The target is an LprI family lysozyme inhibitor from Xanthomonas, possibly a single domain of the protein.

Target sequence: MPALSVLLQGRFEGMPGEGAYNGDYVACQKQARGAIEHAACVSQEETVQDRRLNKAYKQLLTSLKADGRAKLVDAQRAWLLSRTKDGNLEAVIYGDSQPENIESAEAAMLRLSARADQLEKYLALIN

Starting binder sequence: SLIEGIPKLLKLLVEHKKNPKGNEKIIKLFRDLIKEAKKEKDQQFVNRTKFLIRHVLESDYKFSEKERKQLKEILAQ

Backbone model:
């Protein structure tokens, strides 16, 4: 499916940091042959981005004072709720075809990547 | 967790193509992931997991008729 490849390329230009855009995921997808290998690339990167997110969140928790820490916890709870609701909306929007399932999974992974980027930026600003 | 479960499942499916083993483990993982995704009200993960079950049923993986019935039962959930 050429649409997935084009969308990834256009989205990744100019993005900073070590997010999903930094080569391993893109290389995985370029080598992938068929739906299972594409899904595997997404799932592996999703694991990486989840780890990035959780690490940055924990580091922010230890670096902030009590008031800032409370605001971070509140913001993260709101983000987690939004993530679940976006996923459920996407379950309606995307169809059941193989390319649509892969695109839905990628949307979920990119959401984690974007939040990890955001939290890492915050951490850099307060250190 | 759900995020860790899908890569594990995909690894088992890739290995099954090379060496058809672990059918009971694969079926159990499918079942467990569907249960957990429904518990978390994560319909997107339910859909991702059911897609893989359909792929297994429509491809040349070596599952017995009894095992294929178990997979179809999970799909119905």
């Amino acid at each position: 499916m050429p649409a997935l490849s084009v969308l990834l390329q256009g989205r990744f230009e100019g993005m900073p940091g070590e997010g999903a855009y930094n080569g391993d995921y893109v290389a995985c997808q370029k080598q992938a042959r068929g739906a299972i290998e594409h899904a595997a690339c997404v799932s592996q990167e999703e694991t990486v981005q989840d780890r990035r997110l959780n690490k940055a969140y924990k580091q922010l928790l230890t670096s902030l004072k009590a008031d800032g820490r409370a605001k971070l916890v509140d913001a993260q709870r709101a983000w987690l709720l939004s993530r679940t609701k976006d996923g459920n909306l996407e379950a309606v929007i995307y169809g059941d075809s193989q390319p649509e399932n892969i695109e839905s999974a990628e949307a979920a992974m990119l959401r984690l990547s974007a939040r990890a980027d955001q939290l890492e930026k915050y951490l850099a600003l307060i250190n | 967790s759900l995020i860790e479960g899908i890569p594990k499942l995909l690894k088992l499916l890739v290995e099954h193509k090379k060496n058809p083993k672990g059918n009971e483990k694969i079926i159990k993982l499918f079942r467990d992931l569907i249960k957990e995704a429904k518990k978390e009200k994560d319909q997107q993960f339910v859909n991702r997991t059911k897609f893989l079950i359909r792929h297994v049923l429509e491809s040349d993986y070596k599952f017995s008729e009894k095992e294929r019935k178990q997979l179809k039962e999970i799909l119905a959930q």

All structures and binding outcomes described here come from computation, and none has been measured.

## Variant 1

Replacing I with N at position 3 and Q with S at position 44 is predicted to destabilize the complex greatly. In the starting binder, I3 of helix 1 rests against target E46 and D50, while Q44 of helix 3 lies on target G87 and hydrogen bonds to E90 and to S104, including its backbone. The variant cannot be placed reliably on the target. Serine is probably too short for those bonds, but either replacement could be responsible. The starting design remains the template.

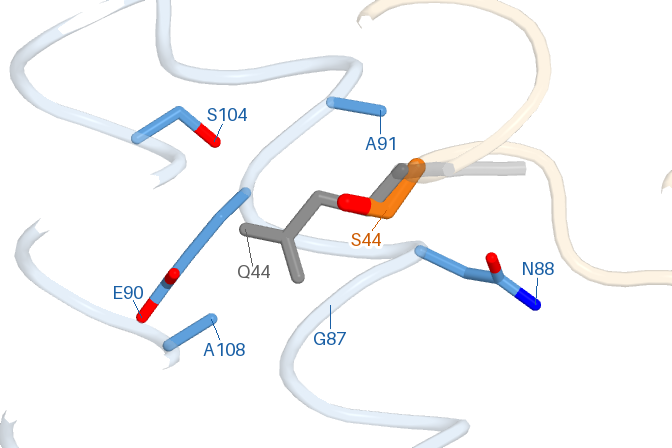
Q to S at position 44 near target G87, E90 and S104, with the old side chain gray, the new one orange and target residues blue. Only one of the repeated predictions is pictured each time, with dashes for its possible hydrogen bonds; some don't hold up in repeat predictions, and the text doesn't count them.

## Variant 2

I to M at position 3 leaves predicted stability essentially unchanged. Methionine keeps the contacts with target E46 and D50 and also reaches L112. Either nonpolar side chain seems adequate here, and the replacement is not retained.

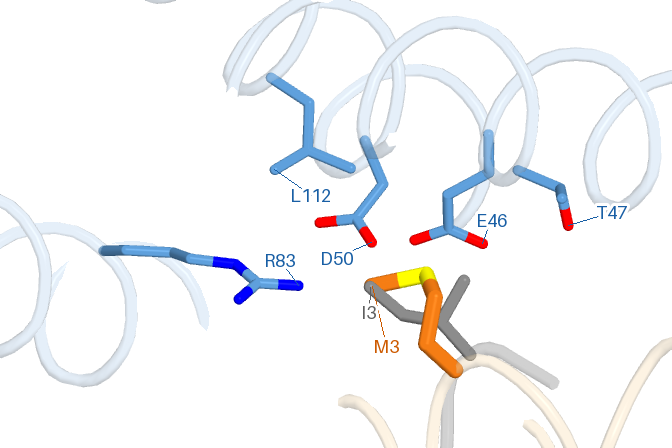
I to M at position 3, with target E46, D50 and L112.

## Variant 3

Together, K to Q at position 17 and H to Q at position 55 are predicted to stabilize the complex. Position 17, in helix 1, has no persistent target contact before or after. In helix 3, H55 touches target I36, whereas Q55 touches both A35 and I36. Binder Y61 also gains contact with I36, and binder L10 loses it. Flexible glutamine may fit this nonpolar patch better than a ring, although its contribution is not isolated. This variant becomes the template.

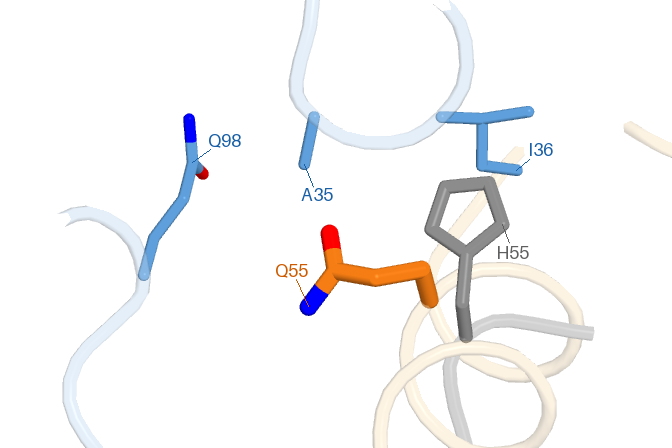
H to Q at position 55, beside target A35 and I36.

## Variant 4

A large destabilization is predicted for L to R at position 52. This helix 3 leucine only grazes target A39, and with arginine the model finds no dependable binding arrangement. A long, charged side chain may be hard to accommodate beside a nonpolar surface, or may disturb the binder's own packing. The template is kept.

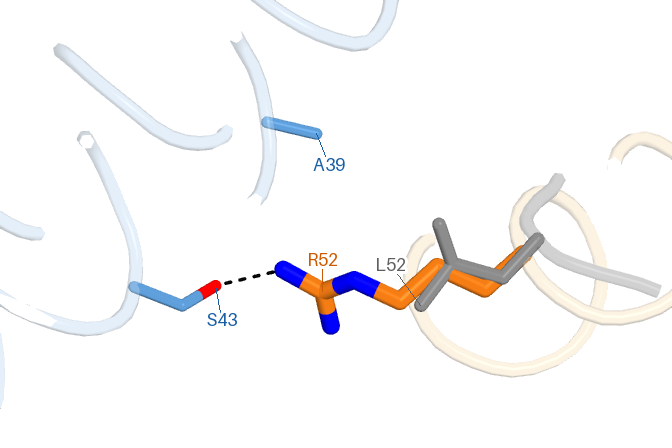
L to R at position 52, near target A39 and S43.

## Variant 5

Y to F at position 61 is predicted to stabilize the complex substantially. Both rings contact target I36 from a binder loop, so removing the hydroxyl plausibly gives a better match to that hydrocarbon side chain. Elsewhere, binder L13 gains contact with I36, binder R54 forms a salt bridge with target D96, and binder I6 loses its packing against target S43. F61 enters the template.

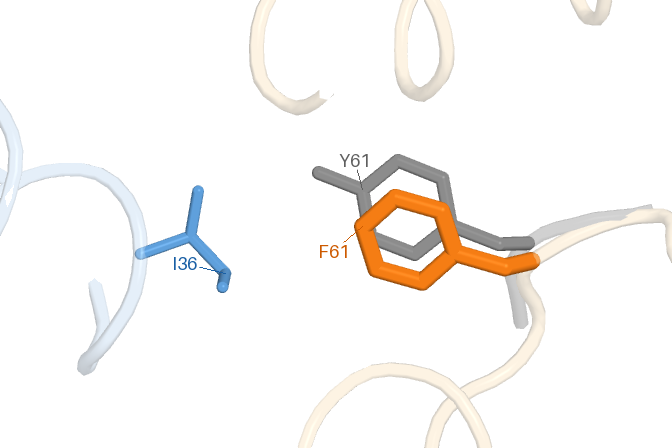
Y to F at position 61, next to target I36.

## Variant 6

With Q to N at position 17 and Q to R at position 43, the complex is predicted to be much less stable. Binder Q17 brushes target I36, and N17 has no lasting contact. At position 43 in helix 3, arginine preserves both the backbone hydrogen bond to target N88 and the contact with A91. These small differences do not explain the outcome, and neither replacement is kept.

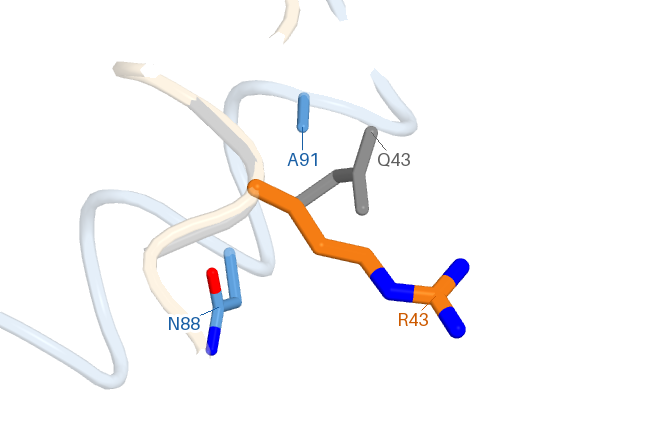
Q to R at position 43, with target N88 and A91.

## Variant 7

The pairing of L to Y at position 13 with R to Y at position 54 is predicted to destabilize the complex severely. L13 of helix 1 sits against target I36, but tyrosine only skims I36 and target L4. Y54 in helix 3 loses the salt bridge to target D96. Binder L10 and F61 lose contact with target A39 and I36, respectively, although binder I6 regains S43. Extra bulk near I36 and the missing charge pair could both contribute. The template stands.

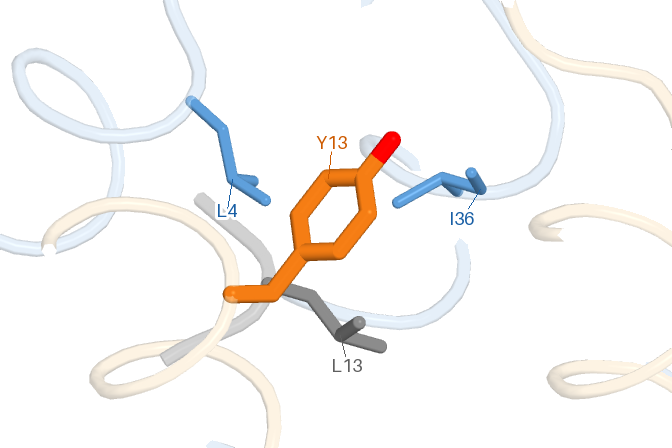
L to Y at position 13 near target L4 and I36, with the old binder superimposed on the new pose.

## Variant 8

Q to L at position 43 and F to L at position 51 jointly give a large predicted destabilization. Binder L43 retains the contact with target A91 and the bond to N88, which uses the binder's backbone. In helix 3, F51 spans target A35, Q98 and N101, whereas leucine reaches only the latter two. The broader ring may bridge this surface better, but a cost from position 43 cannot be excluded. Both replacements are discarded.

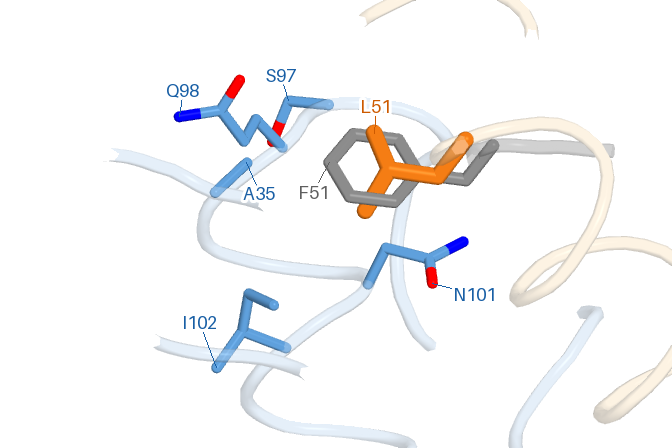
F to L at position 51, among target A35, Q98 and N101.

## Variant 9

K to Q at position 41 has little effect on predicted stability. This binder loop residue hydrogen bonds to target N88 through its backbone in both designs, which probably explains why the positive charge is dispensable. The template keeps K41.

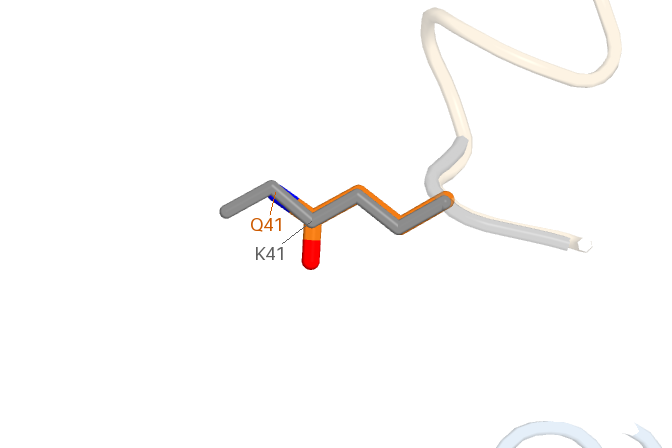
K to Q at position 41, with no target residue near enough to be drawn.

## Variant 10

Combining I to H at position 6 with Q to N at position 44 is predicted to destabilize the complex markedly. Either residue at position 6, in helix 1, makes only marginal contact with target S43. Binder N44 still lies on target G87 and bonds to S104, but loses the bonds to E90 and the S104 backbone. An amide one carbon shorter apparently cannot reach all these partners, although H6 may share the blame. The template is unchanged.

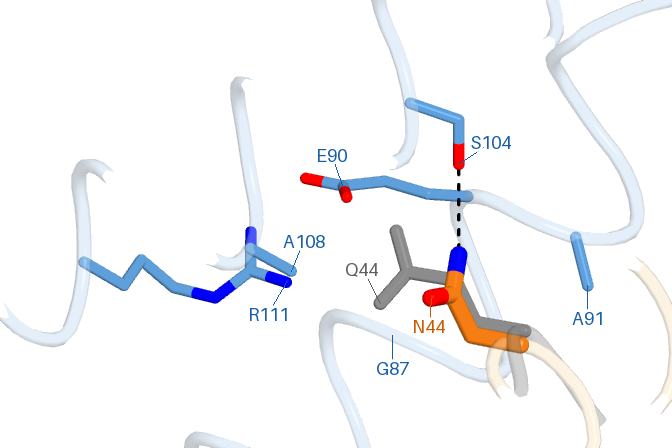
Q to N at position 44, with target G87, E90 and S104.

## Variant 11

Stabilization is predicted when I to M at position 6 accompanies Q to V at position 55. Binder M6, like isoleucine, just reaches target S43. Binder V55 keeps the contacts with target A35 and I36, and binder I3 and P7 both gain contact with target T47. Valine's nonpolar surface may suit A35 and I36 better than an amide, but the two effects cannot be separated. Both replacements join the template.

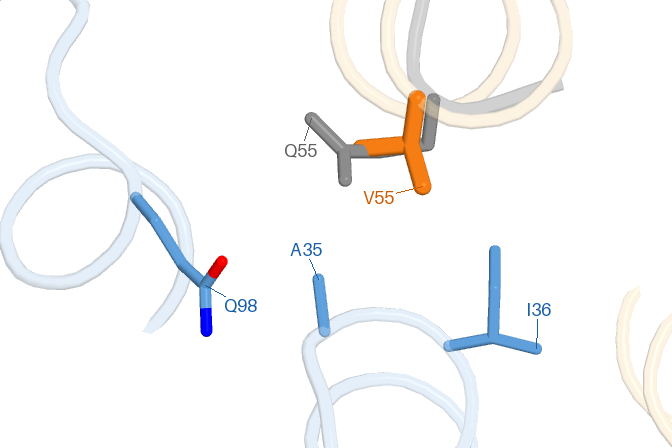
Q to V at position 55, beside target A35 and I36.

## Variant 12

F to W at position 61 is predicted to be roughly neutral. Tryptophan still contacts target I36, while binder V55 loses target A35. The site appears to tolerate a larger ring without benefiting from it, and F61 stays.

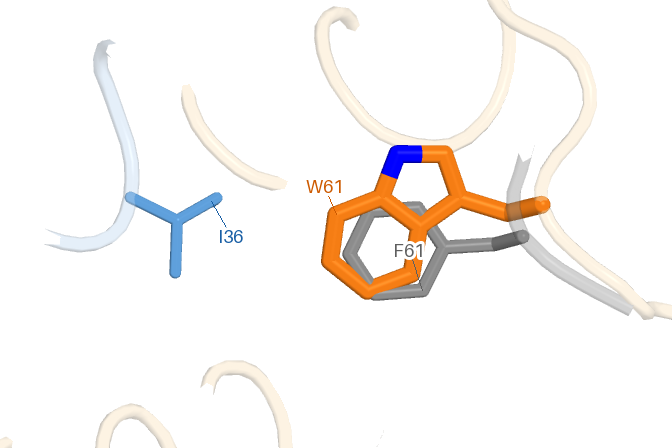
F to W at position 61, next to target I36.

## Variant 13

Predicted stability holds about level with L to E at position 10. Glutamate preserves this helix 1 position's contacts with target A39 and A40 and adds a hydrogen bond to S43, as does binder R48. However, binder R54 loses its salt bridge to target D96, and binder F61 loses target I36. The gains and losses may cancel, and the template retains leucine.

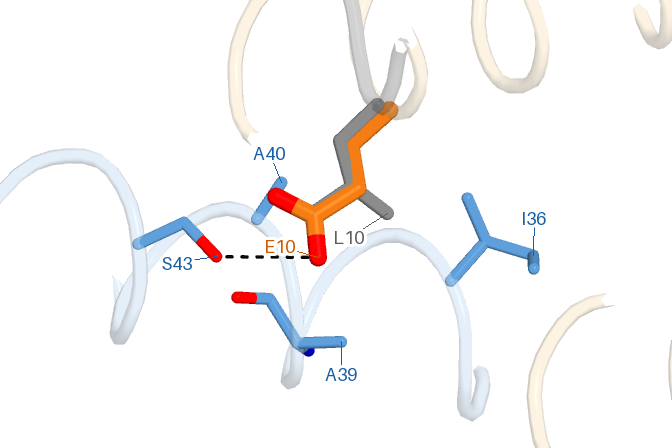
L to E at position 10, with target A39, A40 and S43.

## Variant 14

L to I at position 10, together with F to Y at position 61, is predicted to destabilize the complex. Binder I10 still covers target A39 and A40, but binder Y61 makes only slight contact with target I36. Binder Q44 gains a hydrogen bond to target R111, while binder P7 loses target T47 and binder R54 loses target D96. Given variant 5, the restored hydroxyl is the likelier cause. Neither replacement is adopted.

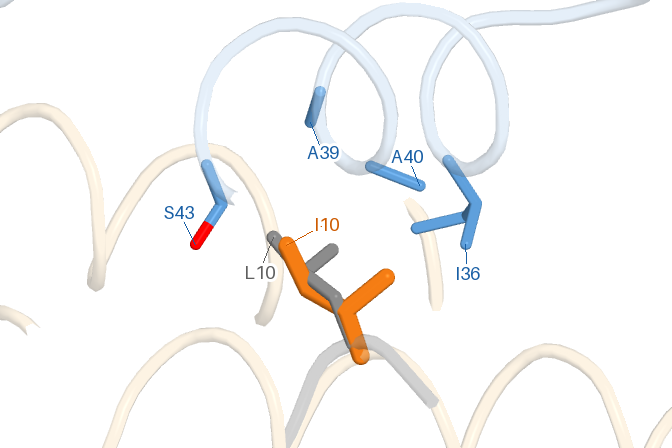
L to I at position 10, near target I36, A39 and A40.

## Variant 15

Little change in stability is predicted for K to D at position 41 with L to I at position 52. The binder's backbone bond to target N88 survives the charge reversal. Binder L52 lightly touches target I36 and A39, whereas I52 settles against I36, and binder M6 now packs against target S43. Unlike arginine, a similarly sized nonpolar residue seems acceptable at position 52. The template remains as it is.

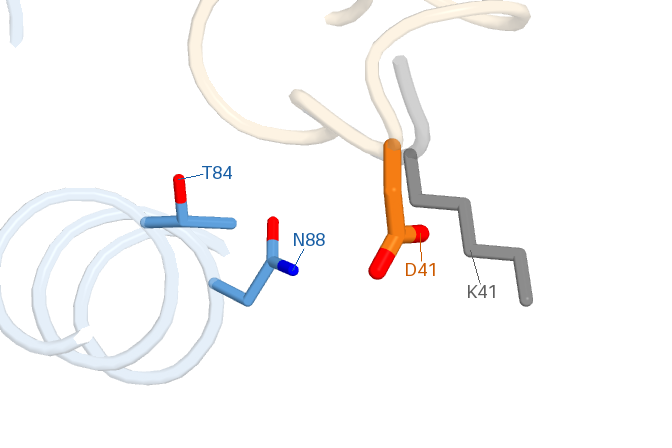
K to D at position 41, near target T84 and N88.

## Variant 16

D to P at position 42 and Q to E at position 44 are together predicted to destabilize the complex strongly. In the binder loop, D42 grazes target N88, whereas proline lies against target T84 and G87. Binder E44 stays on G87 but loses its hydrogen bonds and brings a negative charge near target E46. Binder K41 loses its bond to N88, and binder P7 and F51 lose target T47 and A35, respectively. Charge repulsion, the missing amide donor and a stiffened loop are all plausible causes. The variant is set aside.

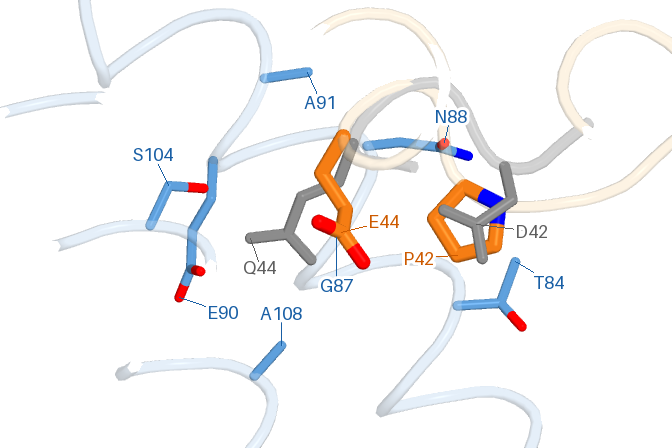
Q to E at position 44 and D to P at position 42, with target T84, G87, N88, E90 and S104.

## Variant 17

For L to F at position 13 with R to A at position 54, the predicted destabilization is large. Binder F13 has only glancing contact with target I36, and binder A54 cannot pair with target D96. Binder F61 again loses I36, while binder M6 gains target S43. As in variant 7, a ring at position 13 coincides with removal of R54, so their costs remain unresolved. The template is retained.

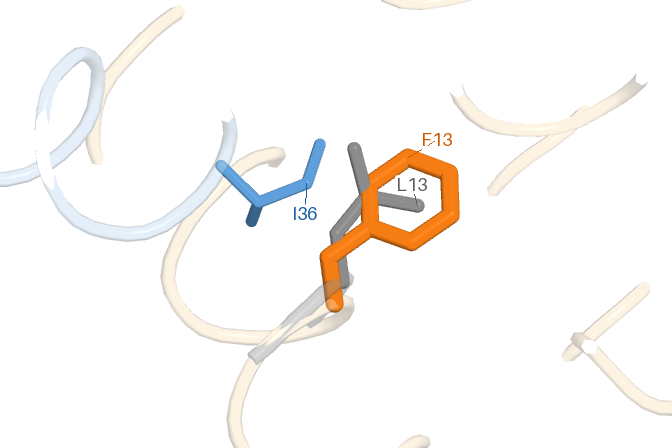
L to F at position 13, next to target I36.

## Best design and target preferences

The best design is variant 11, which differs from the start by I to M at position 6, K to Q at position 17, H to V at position 55 and Y to F at position 61. Its complex is predicted to be far more stable, with a confidently modelled interface.

Final binder sequence: SLIEGMPKLLKLLVEHQKNPKGNEKIIKLFRDLIKEAKKEKDQQFVNRTKFLIRVVLESDFKFSEKERKQLKEILAQ

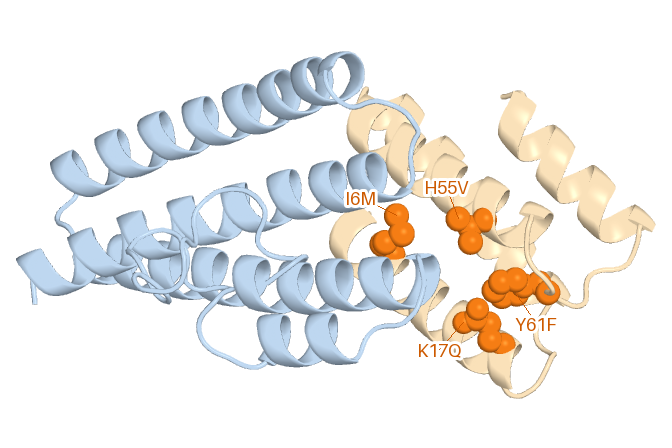
The final complex, with the target pale blue, the binder pale orange and side chains that differ from the start as orange spheres.

The predictions favor nonpolar cover for target A35 and I36, supplied by binder L13, F51, V55 and F61. The clearest single gain is phenylalanine over tyrosine at position 61, where tryptophan is also tolerated. Along helix 1, binder I3, P7 and L10 cover the target surface from A39 to D50, with methionine acceptable at position 3 and glutamate at position 10.

The favored polar contacts are binder Q44 with target E90 and S104, binder R48 with target E46, and binder R54 with target D96, although R48 is never varied. Binder positions 41 and 43 hold target N88 through their backbones. Position 41 accepts positive, neutral or negative side chains, whereas glutamine remains the safest choice at 43.

The predictions argue against arginine at position 52, where leucine or isoleucine fits. On the weaker evidence of paired replacements, they also disfavor shortening or charging Q44, shrinking F51, introducing proline at position 42, and placing a ring at position 13 while removing R54.